User: The target is an acylphosphatase from the Bacteroidota/Chlorobiota group: MKKNNMMREWVTRHIIVRGRVQGVGFRVFVRDVAVAFDIRGWVKNNPDGSLELVAHGIKENFQSFVEQIEIGPPSSRVDQVEVQTSEIDTSDSMFRIIA

The starting nanobody, numbered sequentially like the target: QVQLVESGGGLVQAEGSLRLSCLVSGDITSIHSAGWYRQAPGKQREFVARIFSDGSTKYADSVRGRFTISKDNSKKTLYLQMGSLQPEDTAVYYCRLLYDGTYWGQGTQVTVSS

In silico complex, binder last:
């Protein structure tokens, strides 16, 4: 661990991603980026075509993570990203795909 | 917290130009995942342009080649240079920042007359 991680602010956010974001490898992309930035939580496809995430991590890492989400994998088109405070509990130390 | 204030909107004739500014204030060190959106009367808000931390950009097809997004991190300001304006560009223009949340400005009206 970097020596400053324990003193830095952690955030938990609920994220909705809209656009051409299903069927394009987006959930695997999100998991891979989450591992790279030590982000915990989950991602799933919603029936309405959107991608839904809960993400928990150090604030600076979260900022980098959400930027990568807005870029998306090569086959995607990200039209909108909404990031909101989350009351959803994530107790996992991992990031997982749940649908 | 983070606040965004747009300026530079107004009335302009077709083929004219405007430059919009968005001043970002609050607890941030640099502009990340920033962009412009617009909403015309009776329509949904639509993406216009984005700029990322590395300076790369993305544009909606309808504005590519006419609009240029840029930022100045030292001034905490996001810009949209709009050229070759057409009546279809009439809308309220909003700046948006993705940070530890989604932050929106209040909007600035752009009206393009023939």
């Amino acid at each position: 661990m970097k020596k400053n991680n324990m003193m830095r602010e952690w955030v938990t956010r609920h994220i909705i991603v809209r656009g051409r974001v299903q069927g394009v490898g987006f959930r695997v992309f999100v998991r891979d980026v989450a591992v790279a930035f030590d982000i915990r939580g989950w991602v799933k496809n919603n029936p309405d075509g959107s991608l839904e995430l809960v993400a928990h991590g150090i604030k600076e890492n979260f900022q980098s993570f959400v930027e990568q989400i807005e870029i998306g994998p090569p086959s995607s088109r990200v039209d909108q990203v909404e990031v909101q405070t989350s009351e959803i509990d994530t107790s996992d130390s991992m990031f997982r795909i749940i649908a | 917290q983070v606040q965004l204030v747009e300026s530079g909107g107004g009335l302009v004739q077709a083929e004219g130009s405007l430059r919009l500014s968005c001043l970002v204030s609050g607890d941030i060190t640099s502009i990340h995942s920033a962009g412009w959106y617009r909403q015309a009367p009776g329509k949904q808000r639509e993406f216009v342009a984005r700029i990322f931390s590395d300076g790369s950009t993305k544009y909606a097809d309808s504005v590519r080649g006419r609009f240029t997004i840029s930022k100045d991190n030292s001034k905490k300001t996001l810009y949209l240079q709009m050229g070759s304006l057409q009546p279809e560009d009439t809308a309220v223009y909003y700046c948006r920042l993705l940070y530890d949340g989604t932050y929106w400005g209040q909007g600035t009206q752009v009206t393009v007359s023939s």

Model: Every structure and binding outcome here is computed, and none is measured.

User: The first candidate has R96L and Y99L in CDR3. R96 forms a salt bridge with target E70, and Y99 packs against and hydrogen-bonds to target Q63. Is it a weaker or stronger partner?

Model: Much weaker, the prediction suggests, with no reliable pose. Leucine offers neither charge nor a side-chain hydrogen bond, so either change could be responsible. The starting design remains the incumbent.

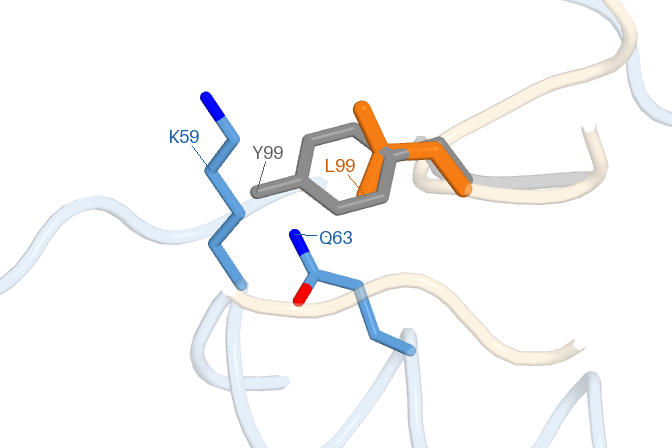
Y99L overlaid on the earlier pose near target K59 and Q63, with the old side chain gray, the new orange and target residues blue. Only one of the repeated predictions is pictured each time, with dashes for its possible hydrogen bonds; the description keeps to bonds found in a majority of the models.

User: Weaker or stronger with R50K and Y99R? Y99 meets target Q63, while R50, in CDR2, salt-bridges target E70 and hydrogen-bonds to the V78 backbone.

Model: Predicted to be far weaker, without a convincing placement. Lysine keeps the charge but may not bridge both partners as arginine's branched tip does. Y99R also removes a ring, so the cause is ambiguous.

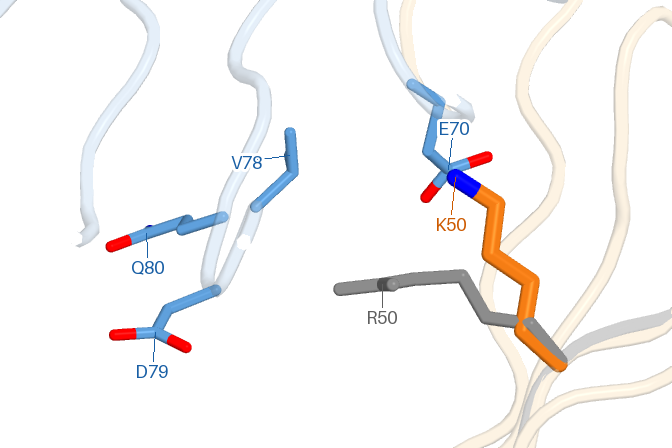
R50K overlaid on the earlier pose near target E70 and V78.

User: Are S53H and L98K favourable? S53, in CDR2, hydrogen-bonds to target E67 through backbone and side chain. L98, in CDR3, rests on target V66, E70, V81 and V83.

Model: Strongly unfavourable in the model, which finds no dependable pose. A charge among three valines is probably costly, and histidine may be too large for serine's place.

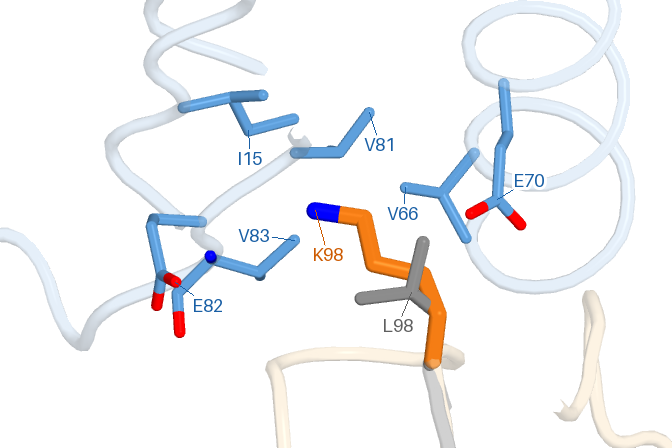
L98K overlaid on the earlier pose near target V66, E70, V81 and V83.

User: Would D54S and G101S hurt the grip? D54, in CDR2, has no lasting target contact, and G101, in CDR3, only grazes target V83.

Model: No, they are predicted to improve it, and this becomes the incumbent. S54 stays clear of the target, while S101 brushes its R13, V83 and T85. Binder H32 gains packing on Q63, but L98 loses V66 and Y99 its hydrogen bond. These contacts don't clearly explain the gain, though replacing glycine might steady the loop.

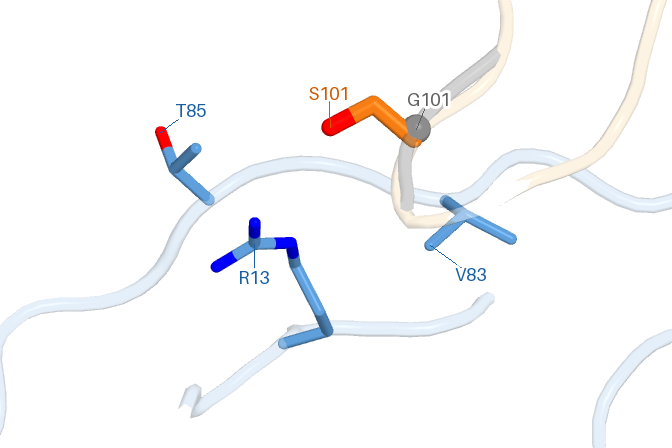
G101S near target R13, V83 and T85.

User: Should F52P with D100Y be avoided? F52, in CDR2, covers target E67, E70 and I71. D100, in CDR3, salt-bridges target R13 and K59.

Model: Yes, predicted binding drops. P52 makes no stable contact. Y100 keeps a backbone hydrogen bond to R13 and packs on K59 and Q63, but cannot form salt bridges. Binder R50 loses its bridge too, and new framework contacts with target D79 and Q80 apparently don't compensate.

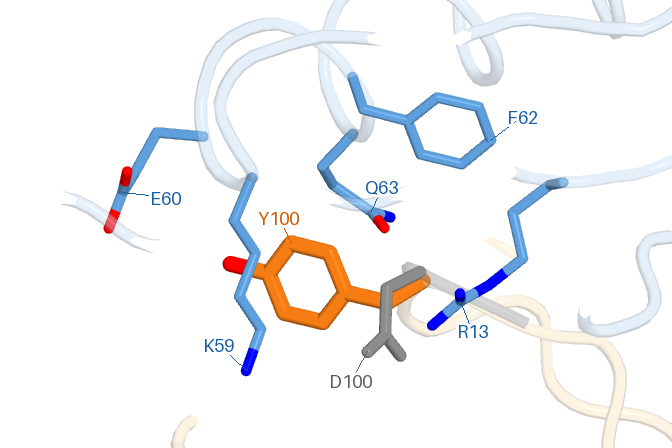
D100Y near target R13, K59 and Q63.

User: Do D100E and S101P make a weaker or stronger partner? D100 pairs with target R13 and K59, and S101 lightly touches R13, V83 and T85.

Model: Much weaker, by prediction. P101 packs on R13 and T85, but E100 merely skims V83, and binder R96 loses target E70. Keeping the charge is not enough here: the longer acid or the rigid proline probably misplaces the loop.

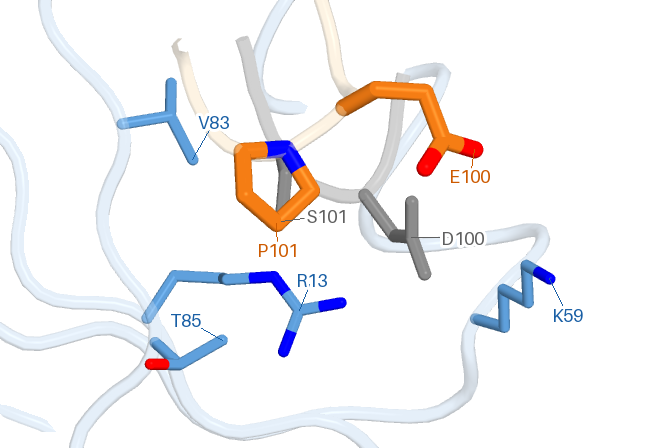
D100E and S101P near target R13, K59, V83 and T85.

User: Weaker or stronger with F52I and L98Y? F52 lies against target E67, E70 and I71, and L98 against E70 and V81.

Model: Far weaker in the model. The pose shifts, I52 keeps only E67 and I71, and Y98 meets Q63, V66 and V83. All three of binder positions 50, 52 and 98 lose E70, suggesting that the altered shapes fit poorly around it.

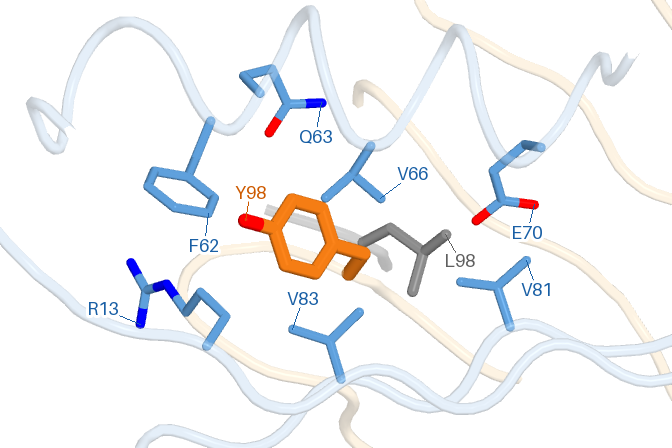
L98Y near target Q63, V66, E70 and V83.

User: Are H32T and T102L favourable or unfavourable? H32, in CDR1, leans on target Q63. T102, in CDR3, hydrogen-bonds to the target's V83 backbone through both backbone and side chain.

Model: Very unfavourable, as computed, with no trustworthy pose. Leucine lacks the hydroxyl that helps hold this target strand, and threonine may be too short to reach Q63.

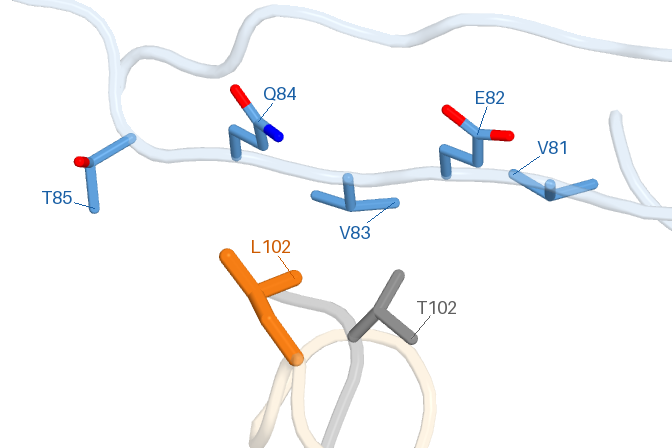
T102L near target V81 through T85.

User: Would H32L and S33Y hurt the grip? H32 contacts target Q63, while its neighbour S33 packs on target E67 and hydrogen-bonds to E70.

Model: Yes, the modelled loss is large and the binder has no clear placement. Tyrosine may crowd the target helix where serine fits, and leucine removes a polar ring.

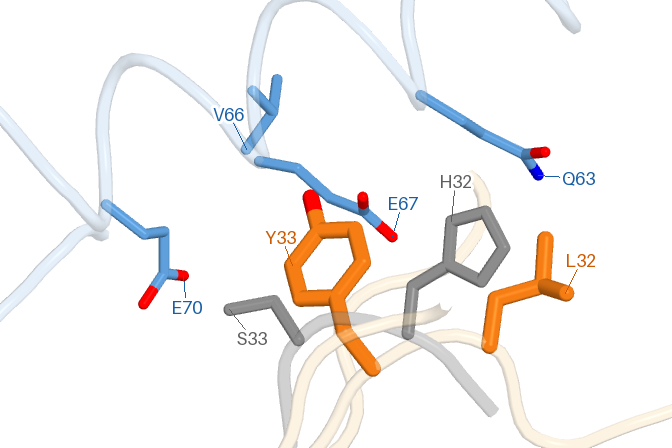
S33Y and H32L near target Q63, E67 and E70.

User: Should L98M with S101I be avoided? L98 sits on target E70 and V81, and S101 grazes R13, V83 and T85.

Model: Yes, binding is expected to fall. M98 moves onto V66 and V83, and I101 packs on R13, V83 and Q84. However, binder R50 loses its E70 salt bridge and S33 leaves E67. The new packing seems to come at the expense of the helix contacts.

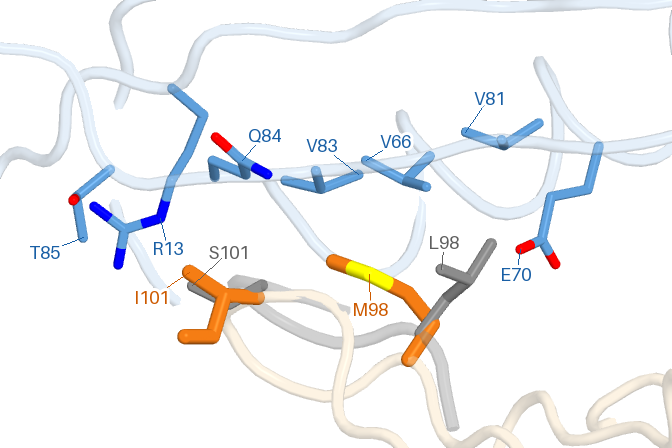
L98M and S101I near target R13, V66, E70 and V83.

User: Is the candidate with H32F and K58I a weaker or stronger partner? H32 packs against target Q63, and K58, in CDR2, just reaches target I71.

Model: Much weaker, the model indicates, and no pose is convincing. Phenylalanine keeps a ring but loses histidine's polar nitrogens, which may matter beside glutamine. K58I could also contribute.

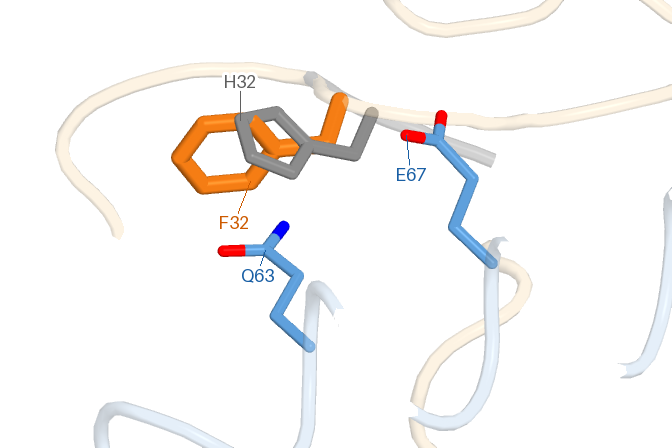
H32F overlaid on the earlier pose near target Q63 and E67.

User: Weaker or stronger with L98Y and S101D? L98 contacts target E70 and V81, and S101 skims R13, V83 and T85.

Model: Predicted to be far weaker. Y98 again meets Q63, V66 and V83, while D101 only brushes V83. Despite new hydrogen bonds elsewhere, binder D100 loses its R13 salt bridge and T102 its backbone pairing with V83. Tyrosine's bulk or the added charge may displace CDR3.

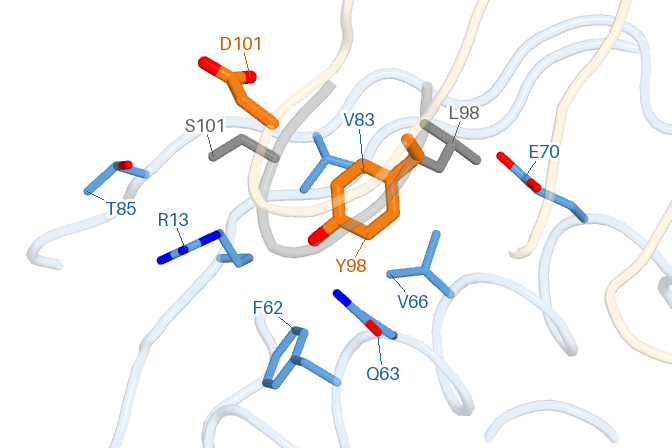
L98Y and S101D near target R13, Q63, V66 and V83.

User: Are H32L and Y99H favourable? Both old residues pack on target Q63, and Y99 also on K59.

Model: Highly unfavourable, by prediction. The binder shifts, with L32 on Q63 and V66 and H99 scarcely touching R13. Binder S33 and S53 lose contacts with E67, and D100 its R13 bridge. The original rings may help position both loops.

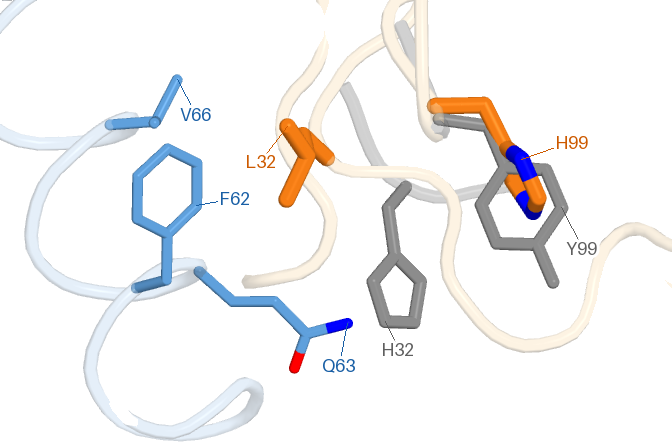
H32L and Y99H near target F62, Q63 and V66, with the old binder overlaid on the new pose.

User: Would H32K and S33A hurt the grip? H32 touches target Q63, and S33 meets target E67 and E70.

Model: Yes, severely in the model, leaving no reliable pose. Alanine removes the hydroxyl facing the glutamates, and flexible lysine may not reproduce histidine's flat packing.

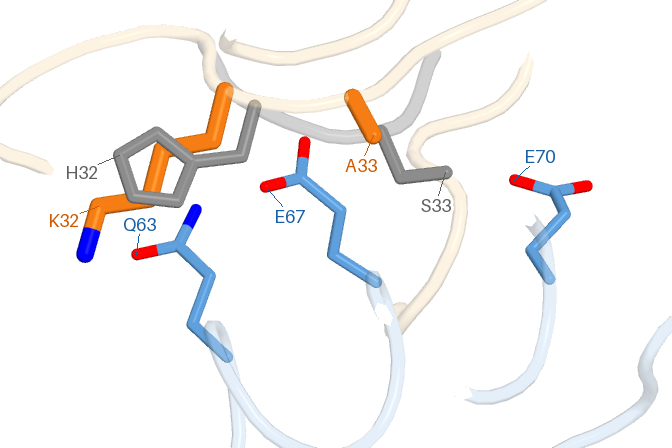
H32K and S33A overlaid on the earlier pose near target Q63, E67 and E70.

User: Should L98N with T102K be avoided? L98 packs on target E70 and V81, and T102 holds the V83 backbone.

Model: Yes, predicted binding falls sharply and placement is uncertain. Polar asparagine probably suits the valine patch poorly, and lysine lacks threonine's short reach to the backbone.

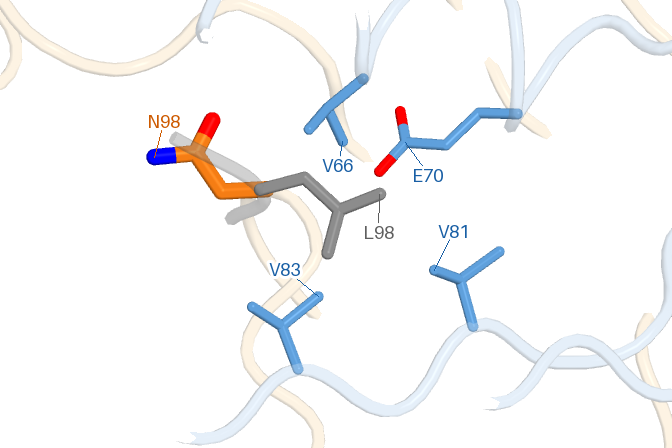
L98N near target V66, E70, V81 and V83.

User: Do F52K and T102F give a weaker or stronger partner? F52 spans target E67, E70 and I71, and T102 hydrogen-bonds to V83.

Model: Much weaker, as modelled, with no settled pose. Lysine might complement the glutamates, but it gives up a broad packing surface, while T102F removes the hydroxyl. Either loss could matter.

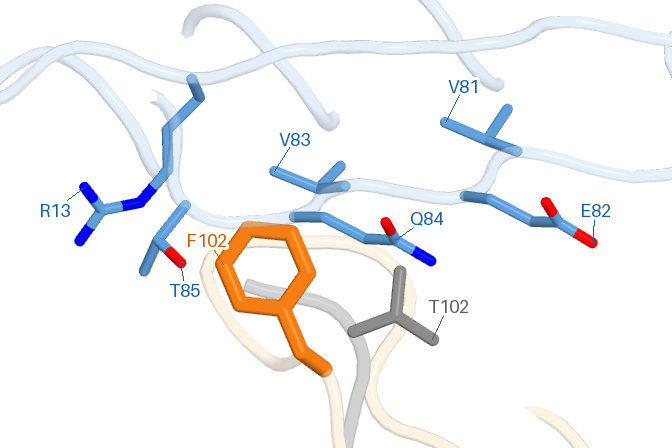
T102F overlaid on the earlier pose near target V81 through T85.

User: Weaker or stronger with K58N and S101Q? K58 grazes target I71, and S101 brushes R13, V83 and T85.

Model: Predicted to be stronger, making this the incumbent. N58 has no persistent contact, while Q101 packs on V83. Binder L98 regains V66 and V83, and framework Y37 hydrogen-bonds to the target's D79 backbone. Glutamine may add packing without displacing its neighbours, though neither change is tested alone.

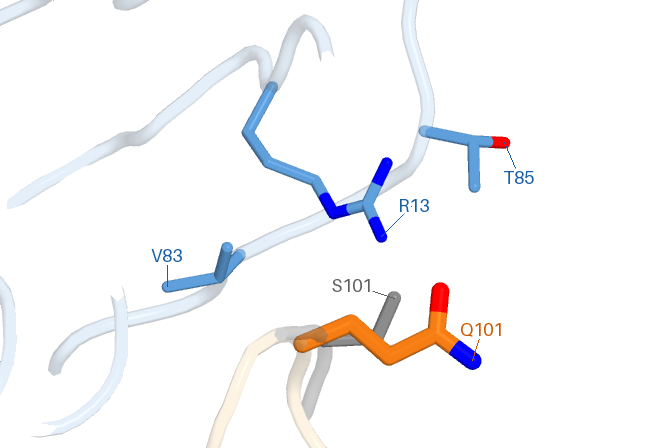
S101Q near target R13, V83 and T85.

User: Which design is best overall, and what does this target want?

Model: The best carries D54S, K58N and G101Q relative to the start. It is predicted to bind better, with moderate confidence in the interface: QVQLVESGGGLVQAEGSLRLSCLVSGDITSIHSAGWYRQAPGKQREFVARIFSSGSTNYADSVRGRFTISKDNSKKTLYLQMGSLQPEDTAVYYCRLLYDQTYWGQGTQVTVSS

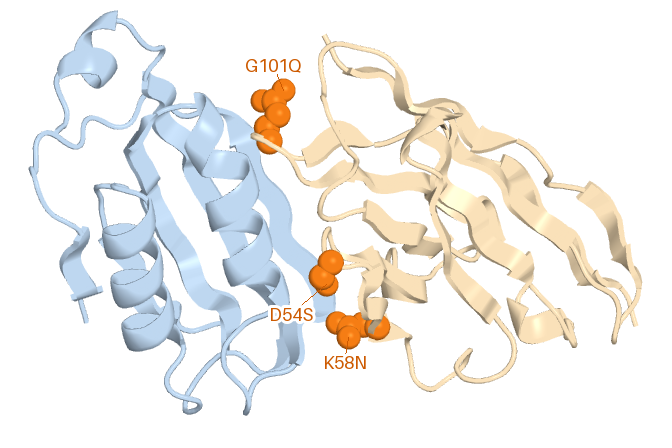
The final complex, with the target pale blue, the binder pale orange and the changed side chains as orange spheres.

The predictions favour a binder that holds a target helix and a nearby strand together. On the helix, binder R50 and R96 supply positive charge for E70, F52 lays a ring over E67, E70 and I71, and small, polar S53 bonds to E67. Binder H32 and Y99 flank Q63.

Between helix and strand, binder L98 offers a compact hydrophobic side chain to V66, V81 and V83. The short acid D100 pairs with target R13, and T102's backbone and hydroxyl hold V83. Framework Y37 and W104 add hydrogen bonds to target D79 and E82.

The predicted gains come at peripheral binder positions 54, 58 and 101, all with neutral polar side chains. The predictions disfavour bulk or polarity at 98, losing the hydroxyl at 33 or 102, replacing the rings at 32, 52 or 99, and trading salt bridges for extra packing. Because every candidate pairs two changes, these preferences remain inferences.